Mutational analysis of a minibinder against POP5

The surface covered by the binder combined an exposed β-sheet, a largely hydrophobic C-terminal segment and several charged side chains. It belonged to the target, ribonuclease P/MRP protein subunit POP5 from Oomycota. All structures and outcomes described here were computed, and none was measured experimentally.

Target sequence: MSAHHKFSLHVEHSYLKIAIFSEDGAAPVADVKQLKFALDNTLKTAFGVVGASASEFDILSFEKTLANNSEPSTALIRVQRGGLETLRGAITMCTTLNGKLCKLEVLHMGDSLMDMASGRFL

Starting binder sequence: MSREELLRELERAAERLIRAKARYTEEARKGKPKGAKLWAVKKRKAKREFRKADERYLRYIKEHGSPEEVEREERRRERLQ

Computed backbone of the complex, before any changes:
């Protein structure tokens, strides 16, 4: 480990902001923990356990909407940089969360949390 | 501190603030007044730390960055308001 060690040791993150649309307008999951579990399952279903392990992620924020609100629920997700496209792929292919029909849209993605966060988050 | 290190600290501070706000919101939604008060304090501290890291990073960019970099960072902060 000599000439290249700094690049190989740097762990970088990427960020996704997603919208969650459900058939009845209510969030398909109750909280961050349920969302994490549902997305983990979606990732495993799409890419297997081994493929999913390369796309470790955390949910930084989940803004749940009420059923009588036209705005979708949103989540801000931090993912290991090498896993961004795998997670994005699973999200775009997703048709159910927690057994409920839904559609996930990627609203924003990138390497800068400052570009992602709205005033509500910061 | 290097530019990369200042940016990393800013990103960590932003992440901590986002998590503290999320925890505060969850405690308030569940009707847990003691938890909400705890996380309100933690949110306020995280916000102060985020502002300090942001000020340090922006100061570094103003001293060492191009006019284009300065304008870009200032526009980013306008979006946070």
């Amino acid at each position: 480990m000599s000439a290249h060690h700094k690049f190989s040791l740097h762990v970088e993150h990427s960020y996704l902001k997603i919208a969650i649309f459900s058939e009845d307008g209510a969030a398909p999951v109750a909280d961050v923990k349920q969302l994490k579990f549902a997305l983990d399952n979606t990732l495993k279903t799409a890419f297997g356990v081994v493929g999913a392990s390369a796309s470790e992620f955390d949910i930084l924020s989940f803004e749940k909407t009420l059923a009588n609100n036209s705005e979708p629920s949103t989540a801000l997700i931090r993912v290991q940089r090498g896993g961004l496209e795998t997670l994005r792929g699973a999200i775009t292919m997703c048709t159910t969360l927690n057994g409920k029909l839904c559609k996930l849209e990627v609203l924003h993605m990138g390497d800068s949390l400052m570009d992602m966060a709205s005033g509500r988050f910061l | 501190m290097s530019r990369e290190e200042l940016l990393r600290e800013l990103e960590r501070a932003a992440e901590r603030l986002i998590r503290a706000k999320a925890r505060y919101t969850e405690e308030a939604r569940k009707g847990k007044p003691k938890g909400a008060k705890l996380w309100a304090v933690k949110k306020r501290k995280a916000k102060r730390e985020f502002r300090k890291a942001d000020e340090r990073y922006l100061r570094y960019i103003k001293e060492h960055g191009s006019p284009e970099e300065v304008e870009r960072e200032e526009r980013r902060r306008e979006r946070l308001q």

The 81-residue binder laid its first helix across this surface, with Ile18 against target Leu60, Leu113, Phe121 and Leu122. Its second and third helices reached the region around target Met114. Each design was made from, and compared with, the best design so far, termed the incumbent.

(1) Ala22→Gln replaced a helix 1 residue that only grazed target Leu60 and Ser61. Predicted binding was greatly improved, and this design became the incumbent. Gln22 lay against target Val32, Ser61 and Phe62 and formed hydrogen bonds to Ser61 and the Phe62 backbone, while binder Glu26 gained contact with target Val32. A polar side chain probably helped by engaging strand groups to which a methyl group cannot hydrogen-bond.

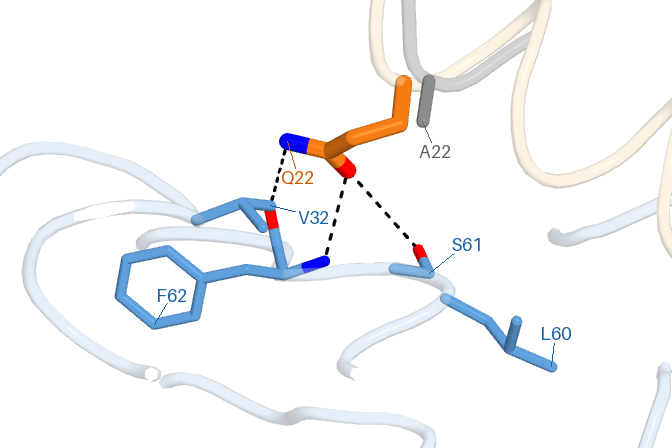
Ala22→Gln beside target Val32, Leu60, Ser61 and Phe62, with the old side chain gray, the new one orange and the target residues blue. The close-ups each come from a single predicted structure, whose polar contacts are dashed; the text follows the consensus of the predictions, so the two can differ.

(2) Arg3→Lys altered a helix 1 residue with no persistent target contact. Per the model, the mutation probably did not alter affinity appreciably, and the incumbent stood. Lys3 likewise found no partner, as might be expected when charge is conserved at a peripheral position.

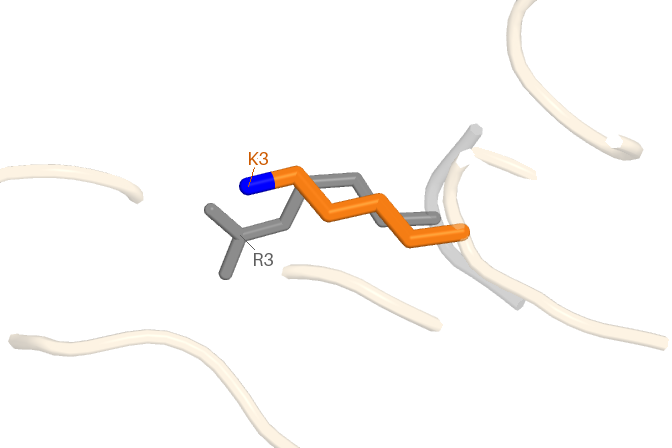
Arg3→Lys, with no target residue near enough to be drawn.

(3) Arg76→Met removed the charge from a helix 3 residue that rested on target Met114. Following the mutation, the complex was predicted to be far less stable, and Arg76 was kept. The binder could not be placed reliably on the target, so no particular contact accounted for the loss in this sequence background.

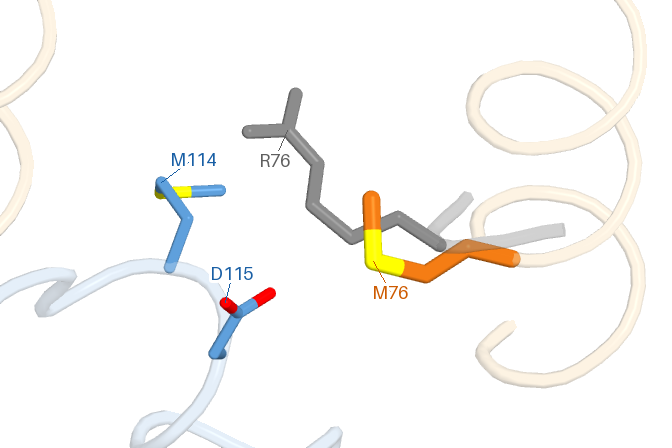
Arg76→Met near target Met114 and Asp115, with the variant superimposed on the earlier design's pose.

(4) Gln22→Ser and Arg72→Tyr were introduced together. Gln22 had contacted target Val32, Ser61 and Phe62, whereas Arg72, in helix 3, had no consistent partner. Modelled binding was improved, and both mutations were carried forward. Ser22 still touched target Ser61 and bonded to the Phe62 backbone, and Tyr72 added a hydrogen bond to target Asp115. Keeping one polar anchor while adding another may explain the gain, although the two contributions were not separated.

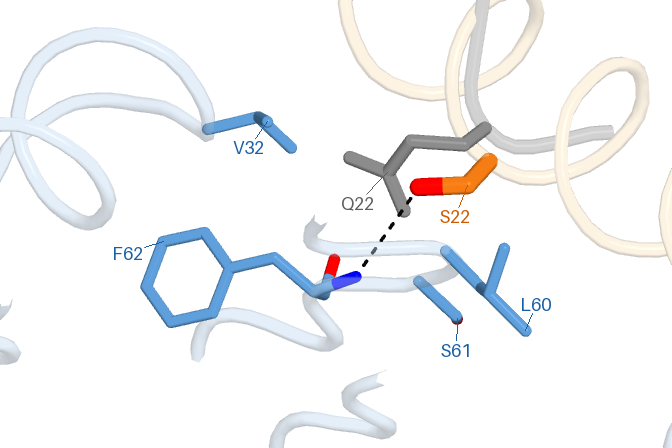
Gln22→Ser beside target Val32, Leu60, Ser61 and Phe62.

(5) Leu10→Gly deleted a helix 1 side chain that lay against target Met114. Per the model, this probably lowered affinity sharply, and it was not adopted. Gly10 scarcely reached the methionine, and the binder shifted, taking its Glu15 and Ile18 off target Leu60. Both the lost hydrophobic packing and glycine's low helix propensity could have contributed.

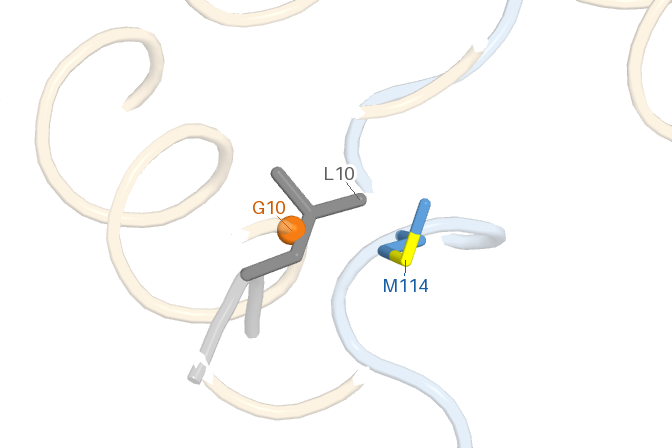
Leu10→Gly beside target Met114.

(6) Ser22→Ala was combined with Leu80→Phe. Ser22 had touched target Ser61 and bonded to the Phe62 backbone, and Leu80, in helix 3, had contacted target Leu122. The resulting complex was computed to be much less stable, and neither mutation was kept. Ala22 lacked the hydrogen bond, while Phe80 spread over target Met114, Asp115, Ser118 and Leu122. A penalty for losing that bond would agree with design 1, but the bulkier ring might also have been unfavorable despite its wider contact.

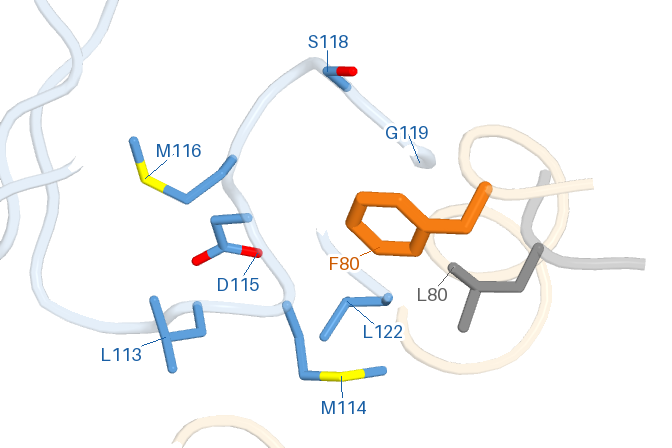
Leu80→Phe among target Met114, Asp115, Ser118, Leu122 and their neighbors, with the old binder superimposed on the new pose.

(7) Ile18→Val shortened the helix 1 residue seated among target Leu60, Leu76, Leu113, Phe121 and Leu122. Predicted binding was essentially preserved, and the incumbent remained. Val18 no longer reached target Leu76 or Leu113 but kept its other partners. A smaller branched hydrophobe apparently covered enough of this patch.

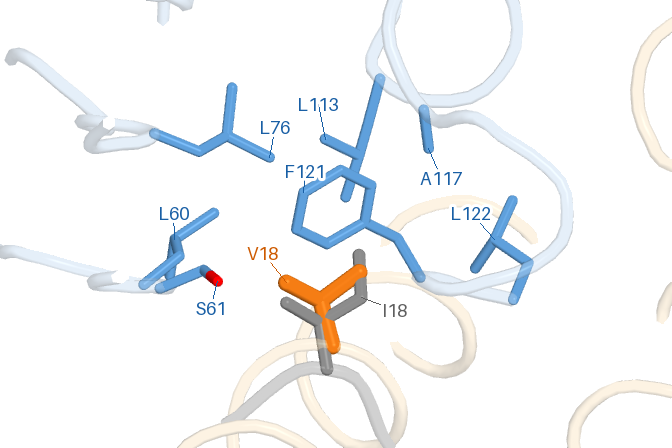
Ile18→Val with target residues including Leu60, Leu76, Leu113, Phe121 and Leu122.

(8) Glu15→Met replaced a helix 1 residue that formed a salt bridge with target Arg78, hydrogen-bonded to target Tyr15 and touched target Leu60 and Leu113. According to the model, the mutation probably lowered affinity, and Glu15 was retained. Met15 kept the leucine contacts but neither polar interaction, and the binder moved so that its Ile18 left target Leu60 and Phe121. The carboxylate thus appeared to help position the helix on the sheet.

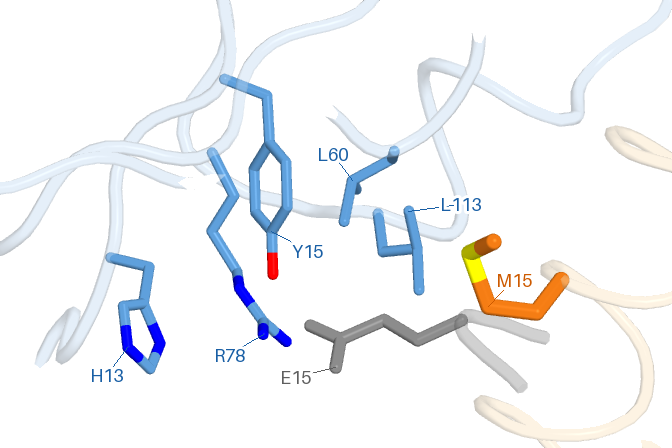
Glu15→Met beside target His13, Tyr15, Leu60, Arg78 and Leu113.

(9) Lys21→Arg changed a helix 1 residue that leaned on target Phe121 and hydrogen-bonded to the backbone of target Leu122. Following the mutation, the modelled complex was about equally stable, and the incumbent was unchanged. Arg21 contacted both residues and bonded to both backbones. Either long, basic side chain seemed suited to the target's C-terminus.

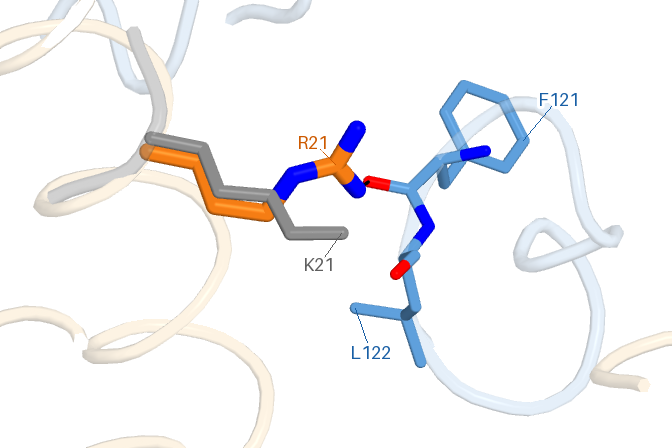
Lys21→Arg beside target Phe121 and Leu122.

(10) Leu80→Ser put a small polar residue where helix 3 had touched target Leu122. Computed binding was severely impaired, and the design was set aside. Ser80 hydrogen-bonded to target Asp115, but the binder was displaced, and its Glu11 and Glu15 lost interactions with target Leu113. The new bond probably could not substitute for the nonpolar contact that had helped seat the binder.

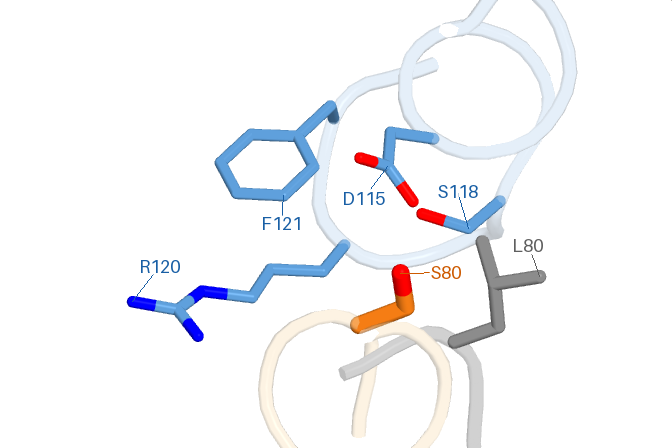
Leu80→Ser near target Asp115, Ser118, Arg120 and Phe121, with the old binder superimposed on the new pose.

(11) Lys21→Phe exchanged the lysine contacting target Phe121 and the Leu122 backbone for an aromatic residue. Per the model, this probably reduced affinity, and Lys21 stayed. Phe21 lay against target Arg120 and Phe121 but offered no hydrogen bond. Together with design 9, this suggested that the position needed a donor or a positive charge in addition to packing.

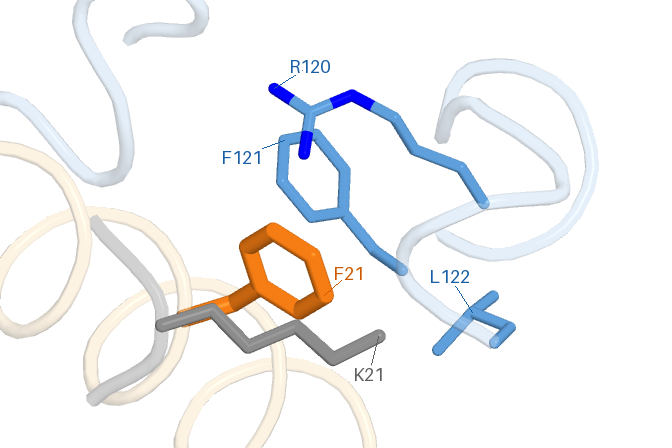
Lys21→Phe beside target Arg120, Phe121 and Leu122.

(12) Tyr72→Phe removed the hydroxyl through which helix 3 bonded to target Asp115. Following this mutation, the complex was predicted to be far less stable, and Tyr72 was kept. No dependable binding geometry emerged, so new contacts could not be assigned. Because only the hydroxyl differed, its hydrogen bond was probably important to the incumbent.

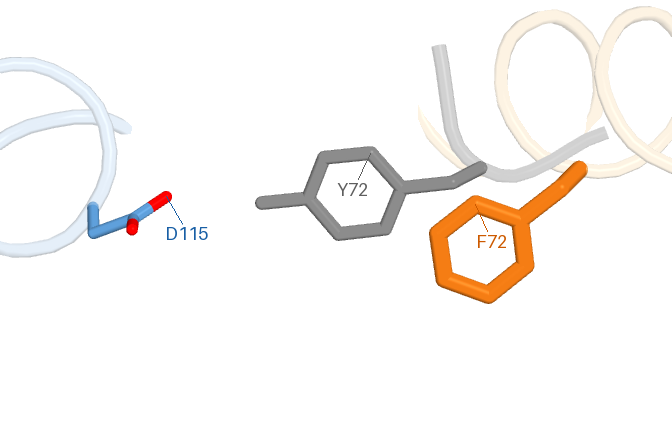
Tyr72→Phe near target Asp115, with the variant superimposed on the earlier design's pose.

(13) Arg19→Ile replaced a helix 1 residue that formed a salt bridge with target Asp58 but sat near the positive charge of target Arg78. Binding was predicted to be roughly preserved, and the mutation was not carried forward. Ile19 contacted target Leu60, which binder Glu15 ceased to touch. New packing and relief of repulsion may have offset the lost salt bridge.

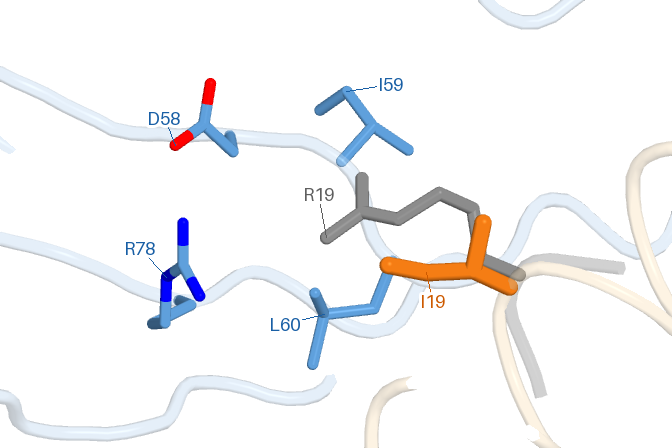
Arg19→Ile beside target Asp58, Ile59, Leu60 and Arg78.

(14) Arg8→Leu was paired with Arg76→Met. Arg8, in helix 1, had only brushed target His10, and Arg76 had rested on target Met114. Per the model, the pair probably left affinity little changed, and the incumbent stood. Leu8 made no lasting contact, while Met76 met target Met114 and Asp115. The contrast with design 3 might reflect support for helix 3 from Tyr72, although binder positions 8 and 22 also differed.

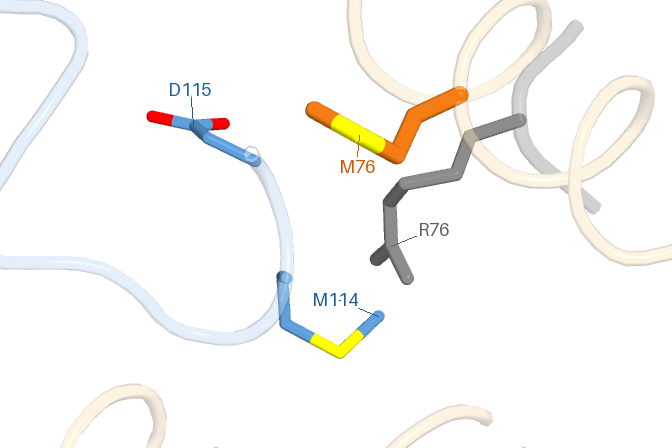
Arg76→Met near target Met114 and Asp115, with the old binder superimposed on the new pose.

(15) Arg12→Glu reversed the charge of a helix 1 residue that had no regular target partner. The modelled complex was much less stable afterward, and Arg12 was retained. The glutamate also lacked a partner, yet binder Arg23 and Glu26 lost hydrogen bonds to the backbones of target Ile59 and Val32. Local contacts did not explain the result, though repulsion from nearby target Glu12 was one possibility.

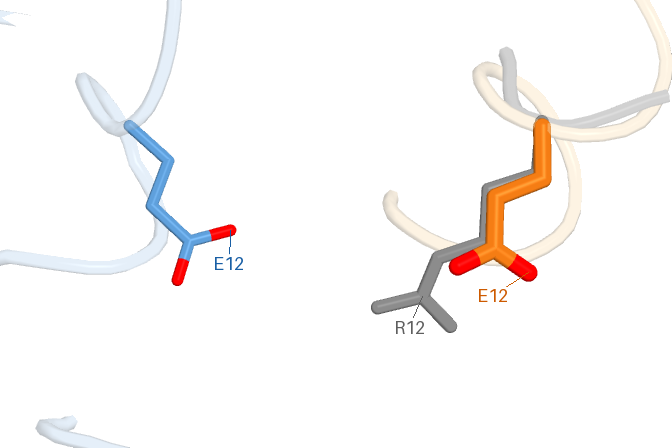
Binder Arg12→Glu near target Glu12.

(16) Leu7→Tyr enlarged a helix 1 residue that had made no sustained contact with the target. Predicted binding was improved, and this design became the incumbent. Tyr7 reached target His4 and Met114 and hydrogen-bonded to target Ser112, while binder Glu11 gained a hydrogen bond to target Tyr15. The ring probably extended the packing around the methionine while delivering its hydroxyl to a polar neighbor.

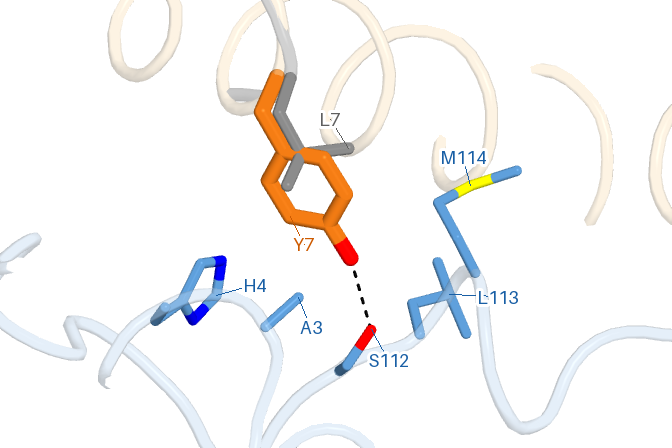
Leu7→Tyr beside target Ala3, His4, Ser112, Leu113 and Met114.

Design 16 was the best overall, differing from the start by Leu7→Tyr, Ala22→Ser and Arg72→Tyr. Its interface was modelled with confidence, and its predicted binding was far better than that of the starting design.

Final binder sequence: MSREELYRELERAAERLIRAKSRYTEEARKGKPKGAKLWAVKKRKAKREFRKADERYLRYIKEHGSPEEVEYEERRRERLQ

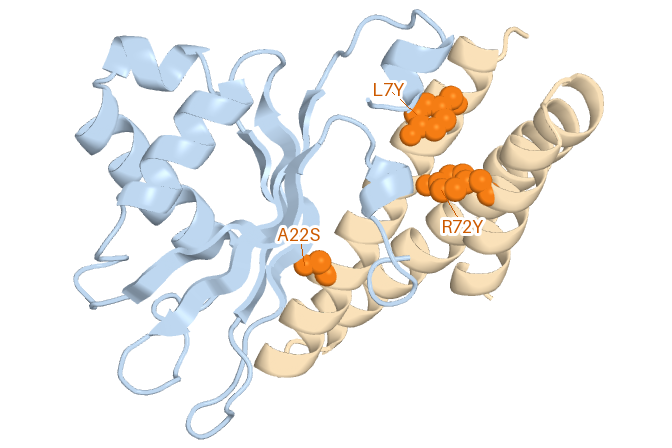
The whole final complex, with the target pale blue, the binder pale orange and the side chains that differ from the start shown as orange spheres.

Overall, the predictions favored a hydrophobic core held in position by polar anchors. Binder Leu10, Ile18 and Leu80, with the untested Leu17 and Phe50, covered target Leu60, Leu113, Met114, Phe121 and Leu122. Leucine was preferred at binder positions 10 and 80, whereas position 18 accepted isoleucine or valine. The favored anchors were glutamate at 15 for target Tyr15 and Arg78, lysine or arginine at 21 for the target's C-terminus, and serine or glutamine at 22 for the backbone of target Phe62. Tyrosines at 7 and 72 supplied hydrogen bonds to target Ser112 and Asp115, respectively.

The predictions disfavored glycine at binder position 10, serine at 80, an acidic residue at 12, and nonpolar replacements for the anchors at 15, 21, 22 and 72, even where some packing survived. Positions 3, 8 and 19 tolerated the substitutions tried, while methionine at 76 was tolerated in only one of two backgrounds.